# An antibody Fv against the HMA domain of FixI

Let us begin with the surface the antibody covered: two helical stretches and their adjoining loops, a patch that mixes charged side chains with small and hydrophobic ones. It belongs to the HMA domain of nitrogen fixation protein FixI from Bradyrhizobium diazoefficiens.

The target sequence: KHIDLAVEGVHCAGCMAKIERGLSAIPDVTLARVNLTDRRVALEWKAGTLDPGRFIDRLEELGYKAY

The starting Fv: VH: QVQLVQSGAEVKKPGSSVKVSCKASGGNFRRSDISWVRQAPGQGLEWMGGIMILIDETNYAQKFQGRVTITADESTSTAYMELSSLRSEDTAVYYCARESIPPASSFDIWGQGTMVTVSS VL: DIQMTQSPSTLSASVGDRVTITCRASRDISNNLAWYQQKPGKAPKLLIYLASNLQSGVPSRFSGSGSGTEFTLTISSLQPDDFATYYCQQNDYDLRFTFGGGTKVEIK

Every structure and binding outcome here is a prediction, with no experiment behind it. Each round mutated the best design so far, the incumbent, and was judged against it. I will label antibody residues heavy or light, numbered sequentially along each chain; all others are the target's.

## Around the target's K18

After heavy M52I and light Y93G in round 1, the predicted affinity was lower. The methionine in CDR-H2 had rested against K18, which isoleucine only grazed, and glycine in CDR-L3 gave up the tyrosine's contact with A13. The pose shifted, and heavy E99 lost its salt bridge to K18.

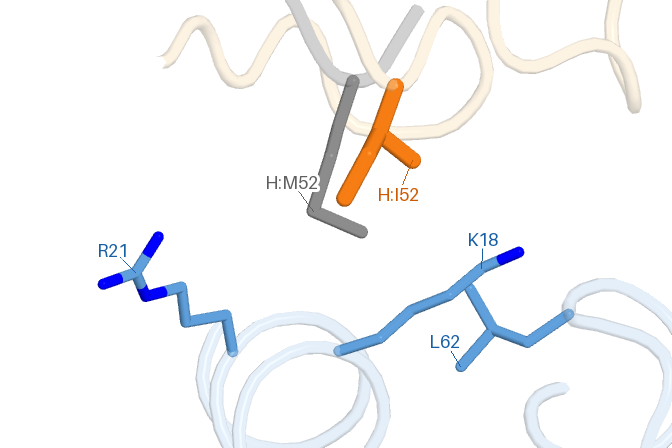
Heavy M52I beside K18, R21 and L62, with the old side chain gray, the new one orange and target residues blue. Here and below, any dashes link polar atoms that lie close in one sampled model; the description keeps to bonds found in a majority of the models.

Round 2, heavy E99Y/P103R in CDR-H3, seemed to hurt predicted binding badly. It removed a carboxylate paired with K18 and put arginine where proline had brushed H11 and C15. The complex could not be placed reliably, so I can only suggest that a bulkier, more positive loop suited the lysine poorly.

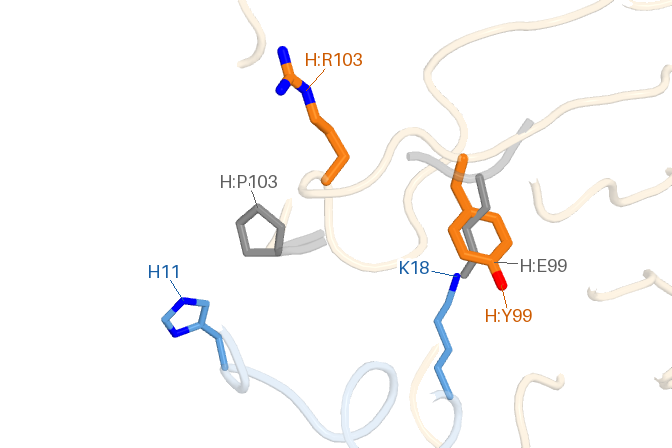
Heavy E99Y/P103R with H11 and K18, the variant laid onto the earlier design's pose.

In round 3's variant, heavy E99D with light N31H, modelled binding was weaker than the incumbent's. The shorter acid still bridged to K18, while histidine in CDR-L1 lost the asparagine's faint touch on H11 and C12. Packing grew elsewhere, so the contacts did not explain the decline.

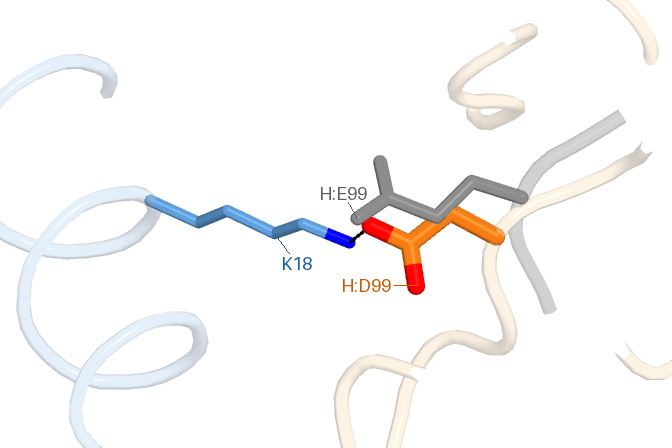
Heavy E99D beside K18.

## The heavy chain across the helices

After heavy R31N/A104G in round 4, the predicted affinity was higher, and this became the incumbent. Asparagine in CDR-H1 kept the arginine's packing against E61 and added a hydrogen bond to that residue's backbone. Glycine in CDR-H3 skimmed C12, G14, C15 and K18, where alanine had made no lasting contact. Next door, heavy P102 reached G9 and the backbone of heavy P103 hydrogen-bonded to Y64. Losing a methyl group may have let the loop settle closer, but neither mutation was tested alone.

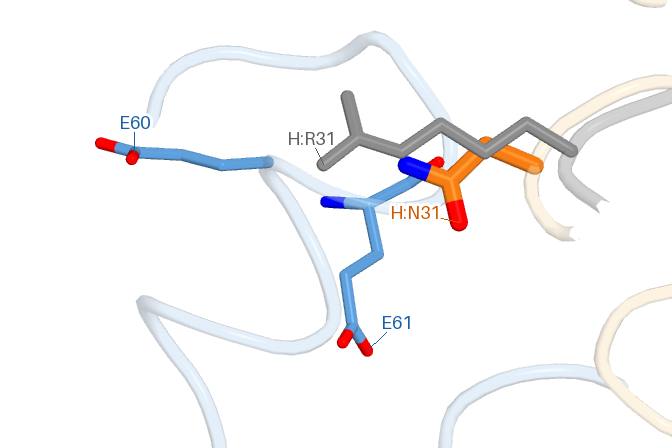
Heavy R31N beside E60 and E61.

Round 5, heavy N31K/N59E, appeared to harm computed binding. Lysine stayed against E61 without the backbone hydrogen bond, and glutamate in CDR-H2 turned a hydrogen bond with R21 into a salt bridge. Heavy R30 also paired with E61, while heavy P102 left G9. Perhaps the new ion pairs did not repay the cost of stripping water from their charges.

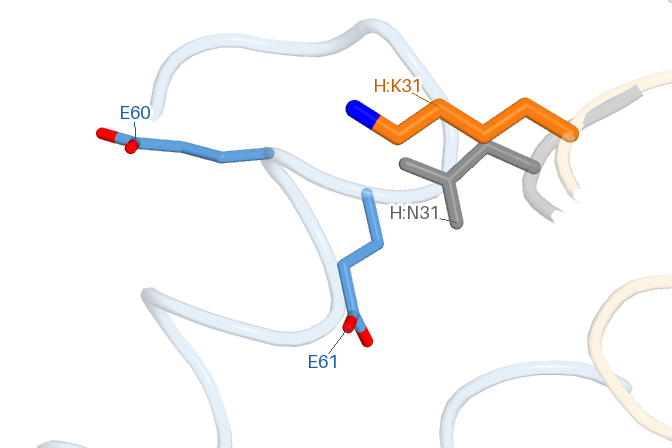
Heavy N31K beside E60 and E61.

In round 6's variant, heavy I55Y/I101N, predicted binding was far weaker than the incumbent's. Heavy I55 had lain across R21, G22 and A25, and heavy I101 had just reached G63. No dependable pose emerged, though tyrosine may have been too large for that close fit against the helix.

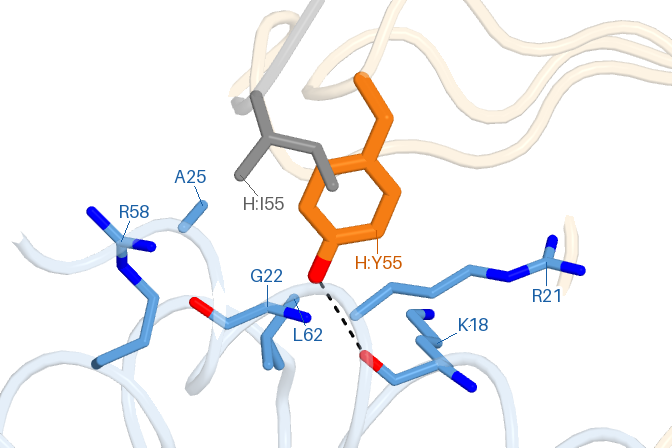
Heavy I55Y among K18, R21, G22, A25, R58 and L62.

After heavy L54D/P102I in round 7, the computed affinity was much lower. The CDR-H2 leucine had covered R58, E61 and L62, and the proline had met G9 and Y64. The new pose was uncertain, but a charge near E61 and L62, or a less rigid CDR-H3, could each have been costly.

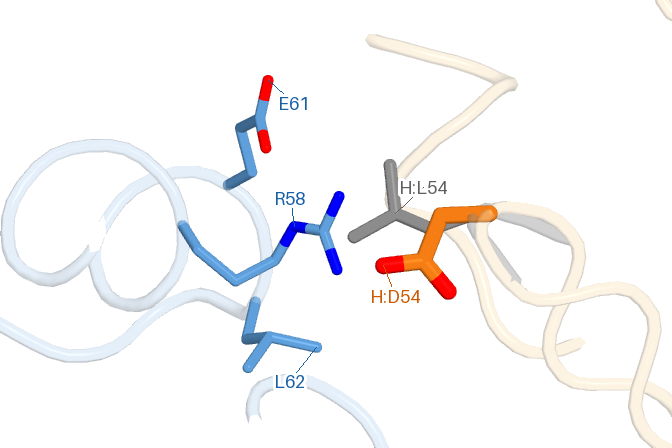
Heavy L54D with R58, E61 and L62, the variant laid onto the earlier design's pose.

## The K18 helix and the C12 loop

Round 8, heavy M52F with light Y93F, seemed to damage modelled binding severely. The heavy-chain ring reached beyond K18 to G22 and L62, but heavy I55 lost G22 and heavy N59 lost its hydrogen bond to R21, suggesting crowding. Light Y93 had lain along M16, A17 and E20, hydrogen-bonding to E20; without the hydroxyl, the ring met only A13.

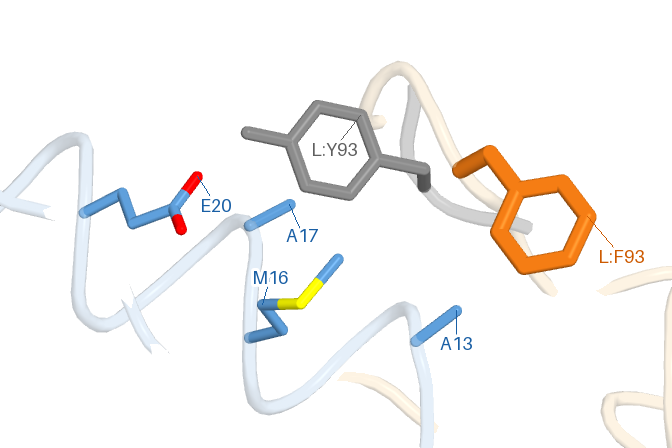
Light Y93F with A13, M16, A17 and E20.

In round 9's variant, heavy D33E with light L50T, the predicted hold on the target was far weaker. The longer CDR-H1 acid kept both packing and salt bridge with K18, but threonine in CDR-L2 lost the leucine's contact with H11. Heavy P102 left G9, and heavy P103 lost its hydrogen bond to Y64. New light-chain polar contacts with H11 and R21 apparently did not compensate.

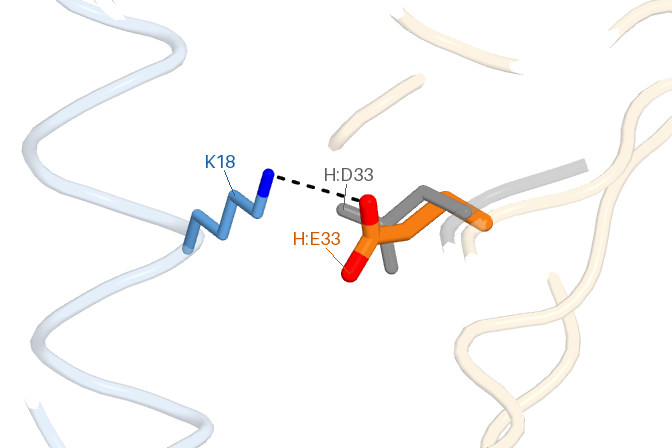
Heavy D33E beside K18.

After light N32P/R96T in round 10, the predicted affinity rose, and both mutations were carried forward. Proline in CDR-L1 only brushed H11, while light N31 took over the packing against C12. Neither residue at light 96 held a steady contact, so the contacts offered little explanation. A stiffer loop, or less positive charge facing a basic helix, might have helped.

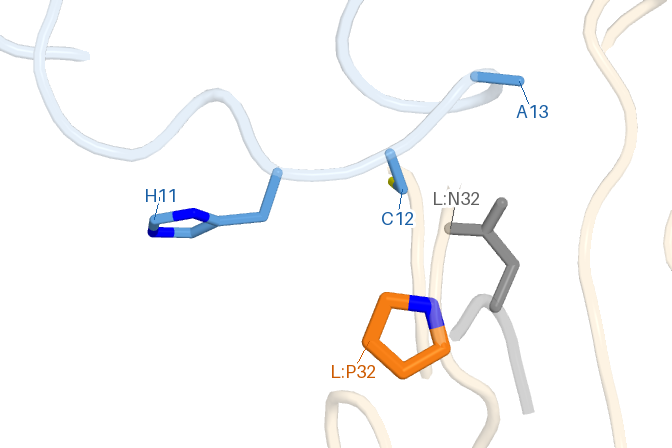
Light N32P beside H11, C12 and A13.

## Where CDR-H2 meets the target

Round 11, heavy N31R/M52Y, appeared to cost a great deal of predicted binding. Arginine kept the packing against E61 and made the backbone hydrogen bond, which asparagine lacked in this incumbent's model. Tyrosine still met K18, but heavy D33 lost its packing there and heavy N59 released R21. As with phenylalanine, a ring at heavy 52 may have disturbed its neighbours.

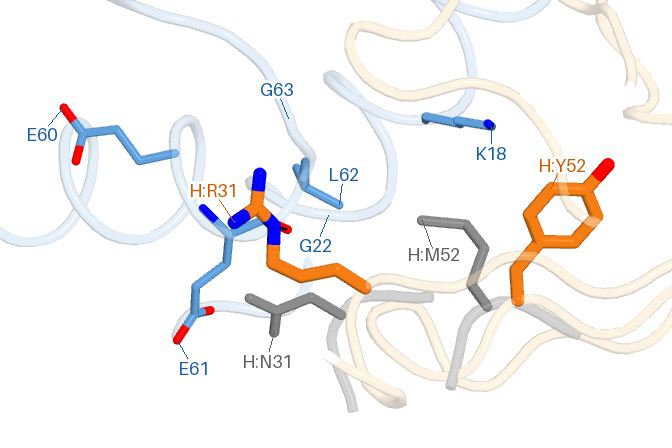
Heavy N31R/M52Y with K18, G22, E60, E61, L62 and G63.

In round 12's variant, heavy L54R with light D92G, computed binding was much weaker than the incumbent's. The leucine had sat against E61 and L62, whereas the aspartate had only skirted A13 and G14. No trustworthy pose resulted. Arginine might look attractive beside E61, but this spot probably preferred a nonpolar partner.

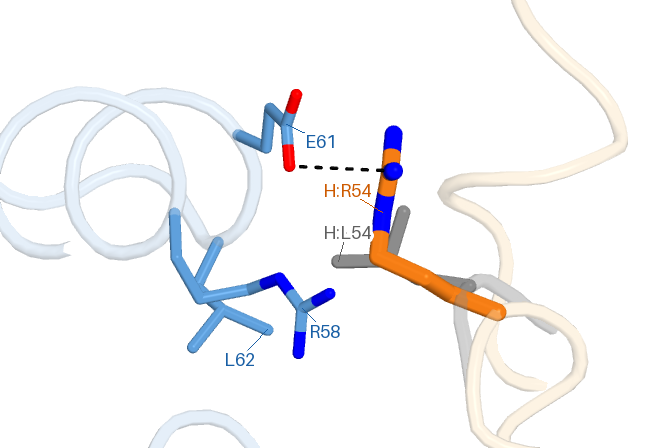
Heavy L54R beside R58, E61 and L62.

After heavy N59L/G104R in round 13, the predicted affinity fell sharply. Leucine could not keep the hydrogen bond to R21 and hardly touched it. Arginine lost the glycine's glancing contacts around G14, and the bond from heavy P103 to Y64 vanished, consistent with that loop needing a very small residue.

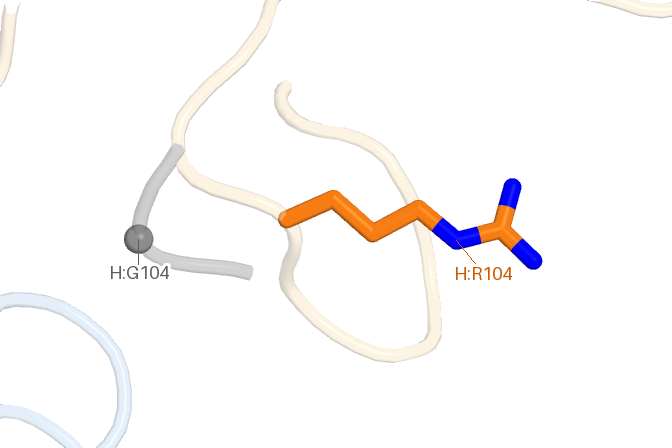
Heavy G104R, with the old binder laid onto the new pose and no target residue near enough to draw.

## Along CDR-L3

Round 14, heavy E99Y with light N91Y, seemed to hurt modelled binding greatly. Again K18 was deprived of an acidic partner, and a large ring replaced an asparagine that had grazed C12 and G14. With no reliable pose, lost charge pairing and crowding both remained plausible.

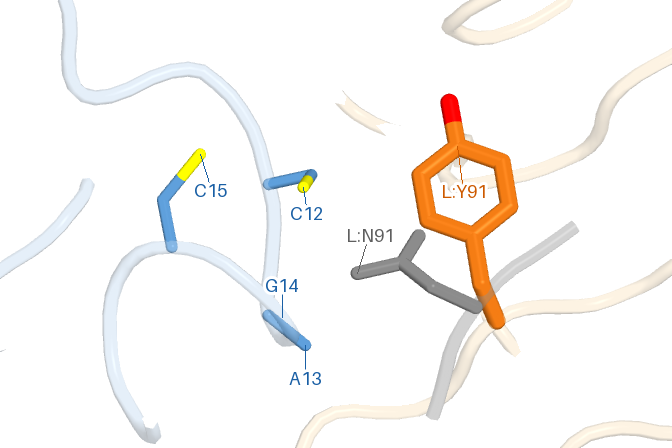
Light N91Y with C12, A13, G14 and C15.

In round 15's variant, heavy L54Q with light N91T, predicted binding was far weaker than the incumbent's. Glutamine retained the leucine's contacts with E61 and L62, even adding a hydrogen bond to the E61 backbone. Threonine still grazed G14 but no longer C12, while light N31 and light Y93 lost packing against C12 and E20, respectively. I suspect a polar amide was poor cover for L62.

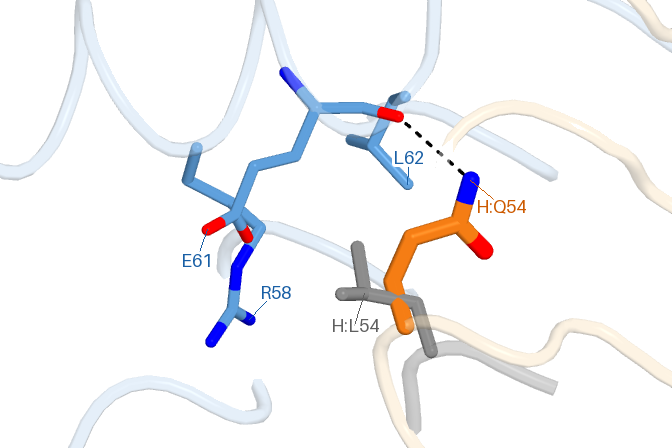
Heavy L54Q beside R58, E61 and L62.

After heavy M52A and light Y93R in round 16, the computed affinity was far lower. Alanine fell short of K18, and heavy N59 again released R21. Arginine kept A13 and M16 but lost A17 and E20, including the hydrogen bond. Its charge brought no salt bridge to E20, so shape may have mattered more.

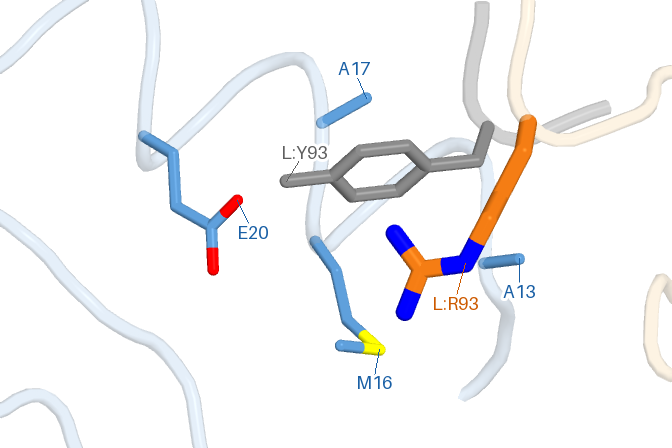
Light Y93R with A13, M16, A17 and E20.

Round 17, light N91V/D94N, seemed to help predicted binding and became the incumbent. Valine, like threonine earlier, just touched G14. Where aspartate had scarcely reached R21, light N94 hydrogen-bonded to it through its own backbone. Light P32 gained packing against C12, light L95 against G14 and heavy E57 against R21, although light N31 and heavy D33 lost some. The loop may have seated better, but the credit could not be divided.

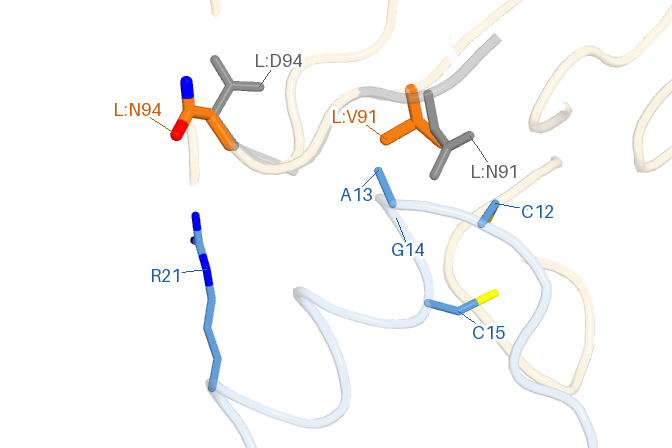
Light N91V/D94N with C12, A13, G14, C15 and R21.

## The whole interface

The best design carried heavy R31N/A104G and light N32P/N91V/D94N/R96T. It was predicted to bind far better than the start, with a confidently modelled interface.

Its sequence: VH: QVQLVQSGAEVKKPGSSVKVSCKASGGNFRNSDISWVRQAPGQGLEWMGGIMILIDETNYAQKFQGRVTITADESTSTAYMELSSLRSEDTAVYYCARESIPPGSSFDIWGQGTMVTVSS VL: DIQMTQSPSTLSASVGDRVTITCRASRDISNPLAWYQQKPGKAPKLLIYLASNLQSGVPSRFSGSGSGTEFTLTISSLQPDDFATYYCQQVDYNLTFTFGGGTKVEIK

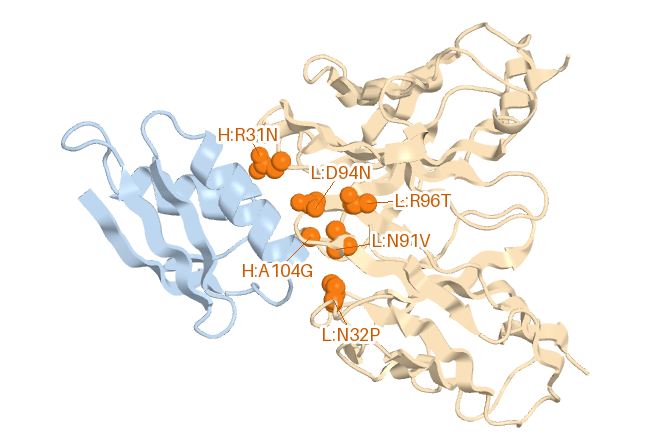
The final complex, target pale blue and binder pale orange, with side chains that differ from the start as orange spheres.

So what did this target want? Mutations came in pairs, so each lesson is an inference. Around K18, the predictions favored the acids heavy D33 and heavy E99 beside a flexible heavy M52. They favored aliphatic side chains on the helices: heavy L54 over L62, heavy I55 over G22 and A25, and light L95 along A17 and K18. R21 took polar partners in heavy E57, heavy N59 and the backbone of light N94, while light Y93 offered E20 a ring and a hydroxyl.

At the edges, they favored heavy N31 against E61, light P32 and light L50 against C12, and heavy P102 and heavy P103 against Y64, with a small heavy G104 alongside. They argued against rings or shorter side chains at heavy 52, polar residues at heavy 54, bulk at heavy 55, 99 or 104, and replacing light Y93. Above all, they favored preserving the close fit, since an extra salt bridge or hydrogen bond often came with weaker predicted binding.